# Mutating a nanobody against an HTH cro/C1-type protein

The starting design is a nanobody (VHH) that sits with all three CDR loops against helices and connecting loops of its target, an HTH cro/C1-type domain-containing protein from Bacteroidota. All structures and binding effects described here are predicted by computation, not measured in a laboratory.

Target sequence: MSTNVIKKNKTKQIRLDICSQFSRVCNMDDIDLFKKNLGKRIAQLREERGLTQPNLGALINKDFQSISRIENGHVNASGYILKQIADALKVSMNDLFDFDSTID

Starting nanobody: QVQLVESGGGLVQAGGSLRLSCAASGSTSSIYLMGWYRQAPGKQREVVATSTIEGFTNYADSVKGRFTISRDNDKNTVDLQMNNLKPEDTADYYCRALLLRSGRRADRYWGQGTQVTVSS

The two are predicted to dock like this:
């Protein structure tokens, strides 16, 4: 009942514990959001071009599981891999990071 | 800037075949993807088959093994060979082109459509 329920106590107790580890946990929230937004953007650009994940992987010499992990926000892809993706999708790096242009 | 003209639609009995053709004209040098989409009455438009400039082809699961897309980059045409047609293939079929221009925007063009009716 005690510590786990106190963690359920929820937002205040959990935030205090997280902020005591702030450099790691608050950065992780930002990193998780970045990875998810980047993954969605890559999937959007890929699908707009009629490419499957295996197709995109073939263009950059990666298997589709690597593309899937990136698109699902599970990994923080290296700058080199992101450059290869941008080139394969025929967009600039600025376009790749433009998470708010989903309407286009 | 790009016009798409479809042909080849019509009425066919189930089990039959049709070949759709689409020709692009105008400023065609930037065409990246050509493909076929369809819309049955009361349904959303859905992808049937696509072909990219790199030569990737992709098919809806419902048509795999029955339909074959082919693309001629020199003539800027895309054809759809439809075999073993079923009544559920009845729809308006639309040609689509996607152009990747310099800059960030992809331009999308549609043909006017051609009707395919498959009778039982």
């Amino acid at each position: 009942m005690s510590t786990n329920v106190i963690k359920k106590n929820k937002t205040k107790q959990i935030r205090l514990d997280i902020c005591s580890q702030f450099s790691r946990v608050c950065n992780m929230d930002d990193i998780d959001l970045f990875k998810k937004n980047l993954g969605k953007r890559i999937a959007q650009l890929r699908e707009e071009r009629g490419l499957t994940q295996p197709n995109l992987g073939a263009l950059i010499n990666k298997d589709f599981q690597s593309i899937s992990r990136i698109e699902n926000g599970h990994v923080n892809a290296s700058g080199y891999i992101l450059k290869q993706i941008a080139d394969a999708l025929k967009v600039s790096m600025n376009d790749l990071f433009d998470f708010d242009s989903t309407i286009d | 800037q790009v016009q798409l003209v479809e042909s080849g639609g019509g009425l066919v009995q189930a089990g039959g075949s049709l070949r759709l053709s689409c020709a692009a004209s105008g400023s065609t040098s930037s065409i990246y993807l050509m493909g076929w989409y369809r819309q049955a009455p009361g349904k959303q438009r859905e992808v049937v088959a696509t072909s990219t400039i790199e030569g990737f082809t992709n098919y809806a699961d419902s048509v795999k093994g029955r339909f074959t897309i082919s693309r001629d980059n020199d003539k800027n045409t895309v054809d759809l060979q439809m075999n073993n047609l079923k009544p559920e293939d009845t729809a308006d079929y639309y040609c689509r082109a996607l152009l990747l221009r310099s800059g960030r925007r992809a331009d999308r063009y549609w043909g006017q459509g051609t009707q395919v009716t498959v009778s039982s």

Numbering is sequential along each chain and follows no antibody scheme. The nanobody's Y32 in CDR1 and L100 in CDR3 rest on target R49 and K90, and its L98 also meets R49. In CDR2, F56 covers target L51, N55 and L59, while N58 hydrogen-bonds to target N55 and the backbone of G50. Further along CDR3, R104 pairs with target D95, and R108 forms a salt bridge with target E48 and a hydrogen bond to the backbone of D104.

Every mutation is in the nanobody. Each variant is built on and compared with the current lead, the best design so far.

## The contact with target R49 and K90

L100R replaces the leucine lying against target R49 and K90 with arginine. Predicted affinity is lower, and the model finds no reliable placement for the nanobody. Leucine can rest on the hydrocarbon stems of these basic residues, whereas arginine probably brings repulsion from their charged tips.

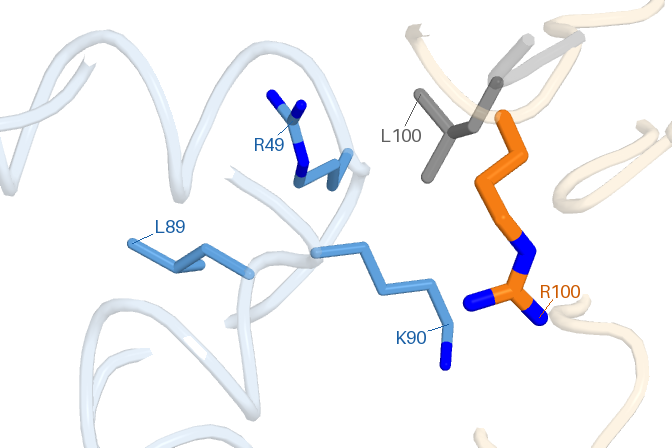
L100R overlaid on the earlier pose near target R49, L89 and K90, with the old side chain gray, the new one orange and target residues blue. These views use one predicted model apiece and draw its polar contacts as dashes; only those that persist from model to model count as bonds in the text.

## CDR2 and the patch around target L51 and L59

F56S exchanges the ring covering target L51, N55 and L59 for a small hydroxyl side chain. The result is a predicted loss, with no dependable binding geometry. Serine is probably too short and polar to cover the two leucines.

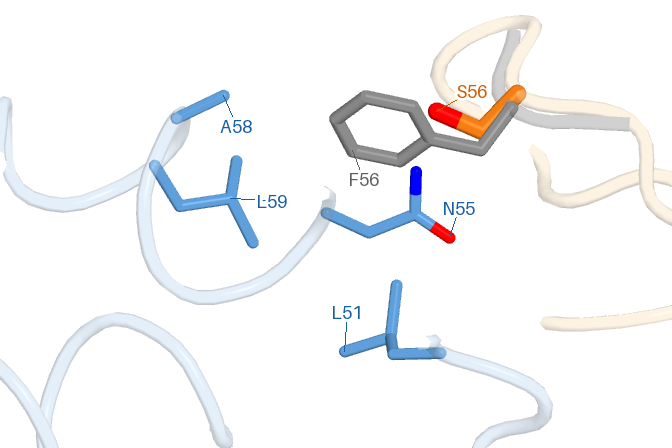
F56S superimposed on the earlier pose, with target L51, N55, A58 and L59.

F56R puts a long, charged side chain in place of the same ring. This variant is inferior by the score, and its position on the target is uncertain. Length alone seems insufficient, perhaps because burying a charge against leucines is costly.

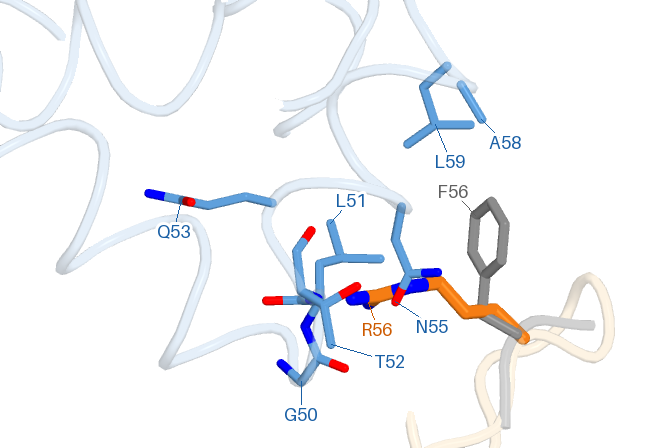
F56R overlaid on the earlier pose, near target residues including L51, N55 and L59.

F56Q offers that patch a neutral amide. By the model it is less likely to bind, and no clear pose emerges. Glutamine could in principle hydrogen-bond to target N55, but the phenylalanine's nonpolar surface appears to matter more.

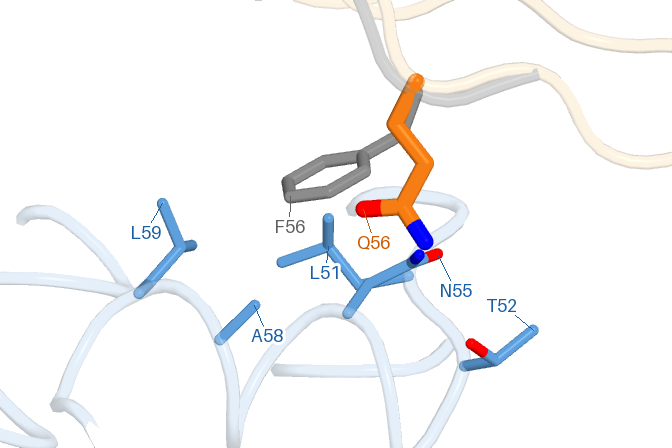
F56Q placed on the earlier pose beside target L51, T52, N55, A58 and L59.

T57I changes the next residue, a threonine with no lasting target contact. Predicted affinity is higher, and this variant replaces the starting design as the current lead. I57 makes no steady contact either, but the nanobody's L33 now rests on target R49. The effect may be indirect, through the way the loops sit.

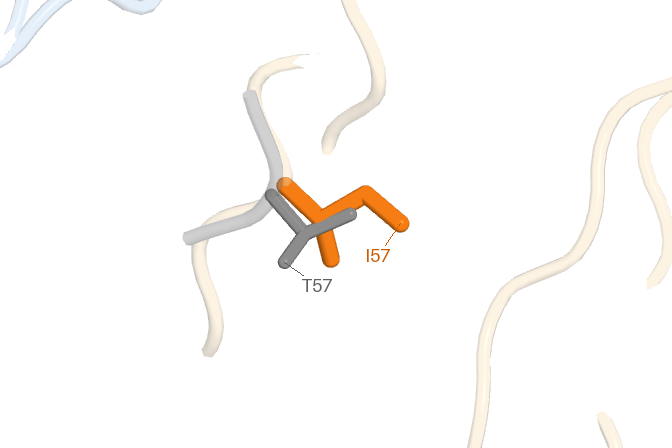
T57I, with no target residue near enough to be drawn.

## CDR1 and CDR3 around target E48 and R49

L33F enlarges the CDR1 leucine that now touches target R49. It gives a predicted loss, although the phenylalanine reaches both R49 and G50 of the target. Touching more residues need not mean a better fit, and the ring may crowd this spot.

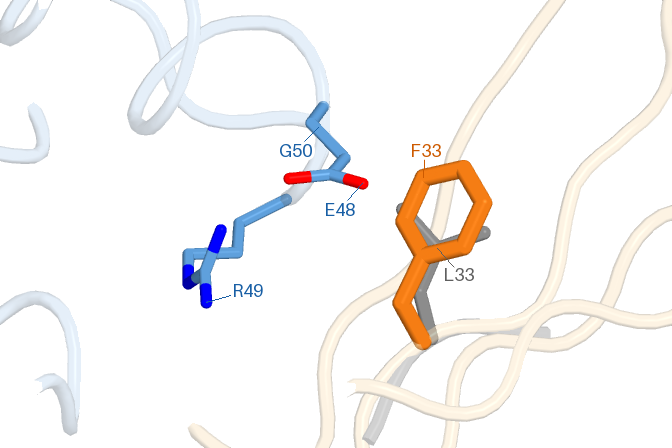
L33F beside target E48, R49 and G50.

R105Y swaps a CDR3 arginine that has no persistent target contact for tyrosine. The variant is inferior by the score. The tyrosine finds no steady partner, while the nanobody's E54 and F56 gain contacts with target L59 and A58, respectively. These changes do not explain the loss.

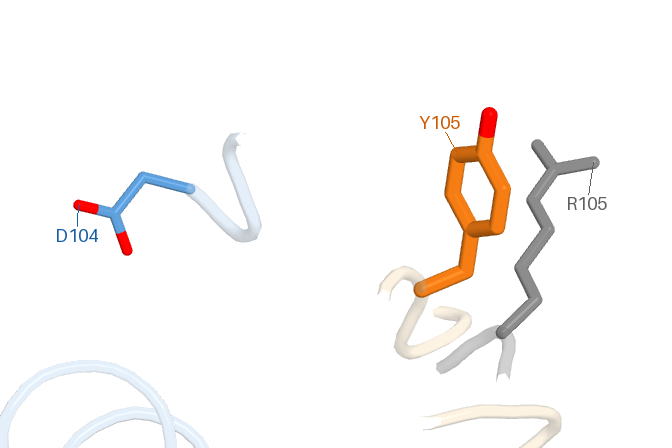
R105Y with target D104.

R108Y removes an arginine that, in the current lead, lies against target E48 and D104 and forms salt bridges with both. Predicted affinity is far lower, and the model cannot place the nanobody with confidence. Losing the positive charge that matches these carboxylates is the likely cause.

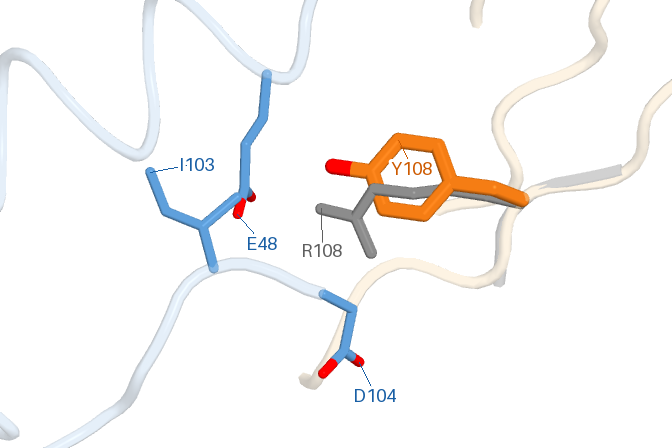
R108Y overlaid on the earlier pose, with target E48, I103 and D104.

L33A trims the leucine on target R49 to a methyl group. This is a predicted gain, so the current lead now carries T57I and L33A. Alanine only grazes R49, but the nanobody's T50 now lies against target G50 and hydrogen-bonds to its backbone, and its R96 bonds to the backbone of target E48. Taken with L33F, this suggests that less bulk at position 33 lets neighboring residues approach the target.

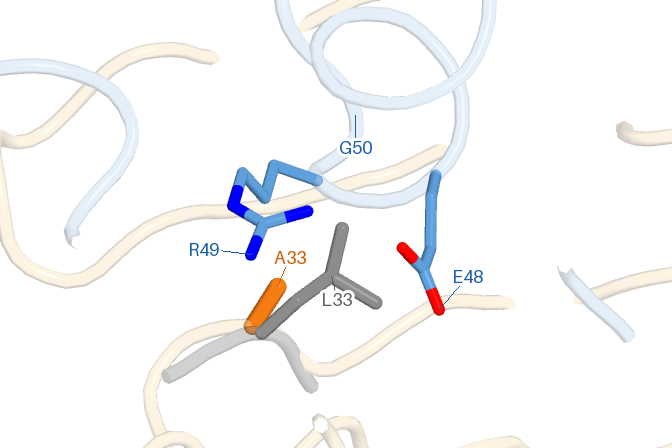
L33A next to target E48, R49 and G50.

R96N shortens and neutralizes the residue bonded to the backbone of target E48. Predicted affinity is essentially unchanged, and the mutation is not kept. N96 has no steady contact, the nanobody's T50 lets go of target G50, and its N58 no longer rests on target T52. Its R108 takes up a bond to the E48 backbone, which may compensate.

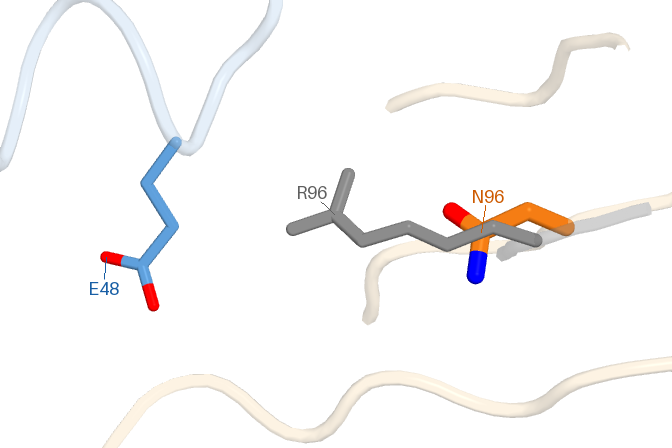
R96N with target E48.

## The target's C-terminal tail and the surface around G50

R105Y is now made with A33 in place, where the arginine brushes target S101 and T102. This time the predicted loss is large. Tyrosine again lacks a steady contact, and the nanobody's R108 leaves target I103 while its R104 settles against target D95. Both R105Y variants remove a positive charge near an acidic tail, which may matter even without a direct salt bridge.

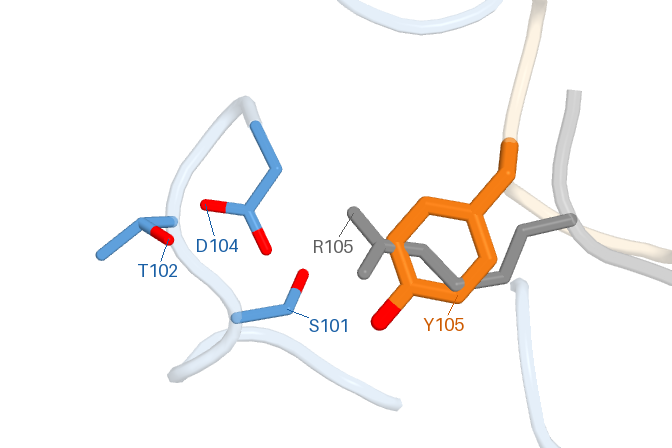
R105Y near target S101, T102 and D104.

F56L keeps a hydrophobic residue where phenylalanine covers target L51, N55 and L59. By the model, this variant is much less likely to bind, and it has no trustworthy pose. Alongside the three polar replacements, it suggests that the patch needs the ring's size and flat shape as well as its nonpolar character.

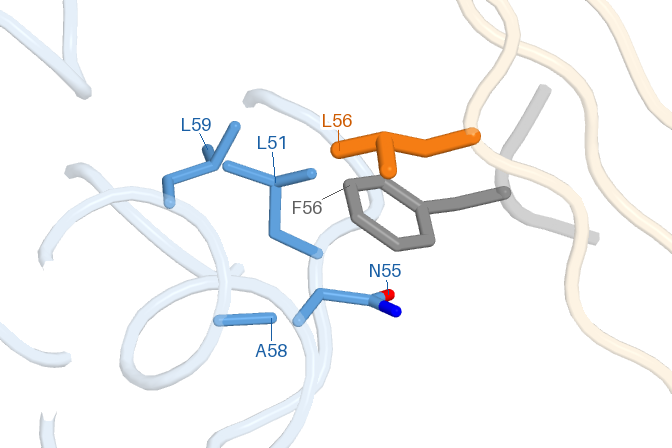
F56L with target L51, N55, A58 and L59.

R108F replaces the arginine that lies along target E48, I103 and D104 and pairs with both acids. Predicted affinity is lower. Phenylalanine touches only E48, and the missing salt bridges and tail contacts probably account for the difference.

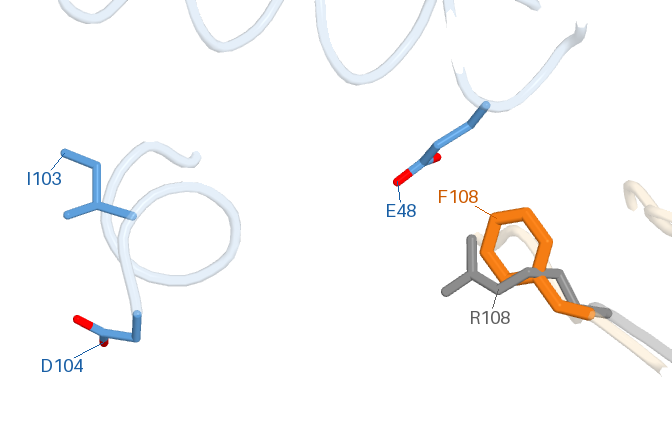
R108F beside target E48, I103 and D104.

T52I alters the nanobody's CDR2 threonine, which lightly touches target R49, G50 and L51. The variant is far inferior by the score, with no well-defined placement. Isoleucine adds bulk and removes a hydroxyl, and either change could disturb the fit against this turn of the target.

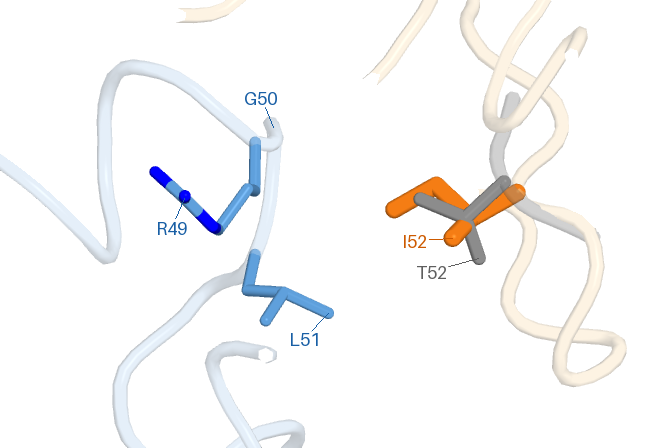
T52I near target R49, G50 and L51.

L98I moves the branch point of a leucine that rests on target E48 and R49. A large predicted loss follows. The nanobody shifts, and isoleucine keeps only the R49 contact. Since the two side chains are isomers, shape is a likelier cause than hydrophobicity.

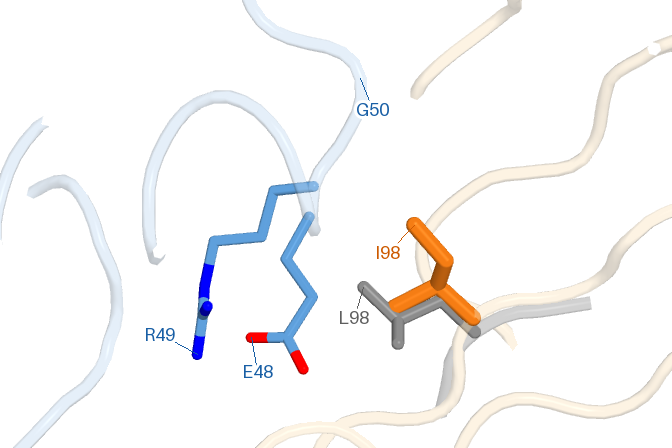
L98I with target E48, R49 and G50.

R108Y returns in the lead containing A33, again replacing the arginine that pairs with target E48 and D104. It is inferior by the score, though by a smaller margin than before. Tyrosine lies against E48 and hydrogen-bonds to it, but loses the tail contacts. A neutral hydrogen bond seems a poor substitute for charge pairing.

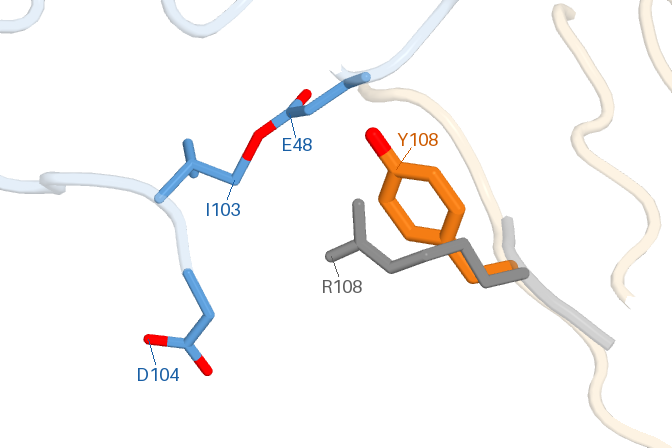
R108Y next to target E48, I103 and D104.

T52W introduces an indole ring where the nanobody's threonine skims target R49, G50 and L51. Predicted affinity is much lower, and the binding geometry is unresolved. Both replacements at this position are larger than threonine, which points to limited room.

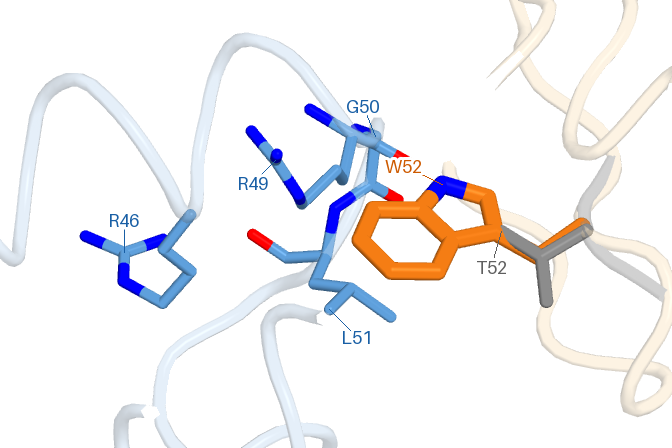
T52W superimposed on the earlier pose, with target R46, R49, G50 and L51.

## The side chains of target R49 and K90

Y32R changes the CDR1 tyrosine resting on target R49 and K90 to arginine. The model makes this variant less likely to bind. The new charge sits close to R49, and the nanobody moves, plausibly through repulsion. Its T50 and N58 lose their bonds to the backbone of target G50, and new contacts from F56 to target A58 and from A106 to target E48 apparently do not compensate.

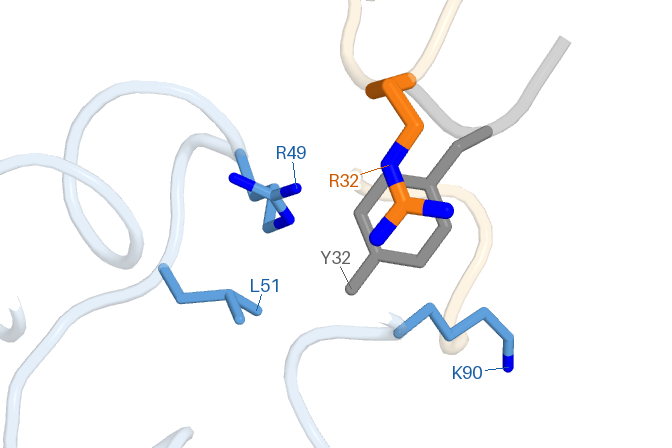
Y32R beside target R49, L51 and K90.

L100I reshapes the leucine on the same two target residues. It brings a predicted gain and is kept. Isoleucine still rests on R49 and K90, while the nanobody's R105 gains a salt bridge to target D95. Branching nearer the backbone may adjust CDR3 to favor that pairing. There are possible costs too, since R105 approaches the like charge of target R41 and R108 no longer lies against target D104.

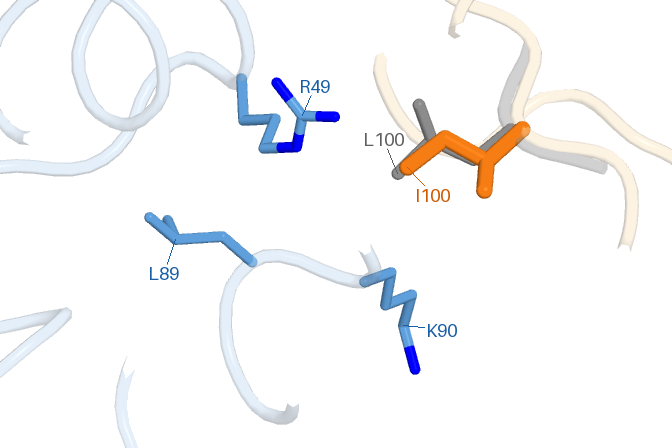
L100I with target R49, L89 and K90.

## The interface as a whole

The best design carries L33A, T57I and L100I. It is far superior to the start by the score, although its predicted interface is only moderately confident.

Final nanobody: QVQLVESGGGLVQAGGSLRLSCAASGSTSSIYAMGWYRQAPGKQREVVATSTIEGFINYADSVKGRFTISRDNDKNTVDLQMNNLKPEDTADYYCRALLIRSGRRADRYWGQGTQVTVSS

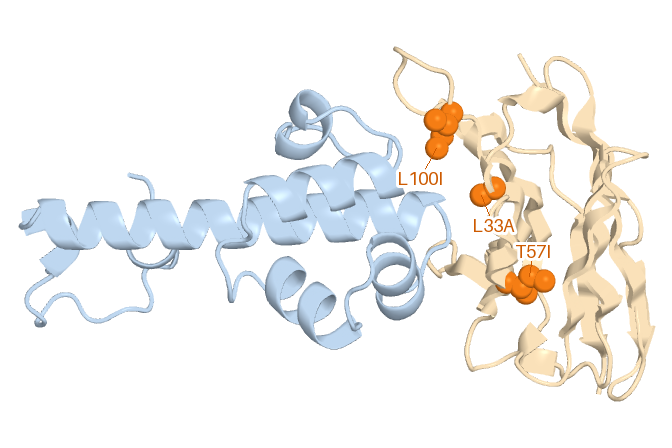
The final complex, with the target pale blue, the nanobody pale orange and the side chains from L33A, T57I and L100I as orange spheres.

The predictions favor a binder that covers target L51, N55 and L59 with phenylalanine at position 56, next to hydrogen bonds from T50 and N58 to the backbone of target G50. Against target R49 and its neighbors, they favor uncharged side chains of particular shapes: tyrosine at 32, leucine at 98 and isoleucine at 100. The target's acids call for arginine, at 108 for E48 and at 105 for D95 and D98. Small residues suit positions 33 and 52, and isoleucine at 57 appears to help indirectly.

By the same predictions, a designer should avoid positive charge at binder positions 32 and 100, added bulk at 33 and 52, loss of the ring at 56, and aromatic replacements for the arginines at 105 and 108. Even a conservative exchange needs judging site by site, since leucine to isoleucine is a predicted gain at 100 and a large predicted loss at 98.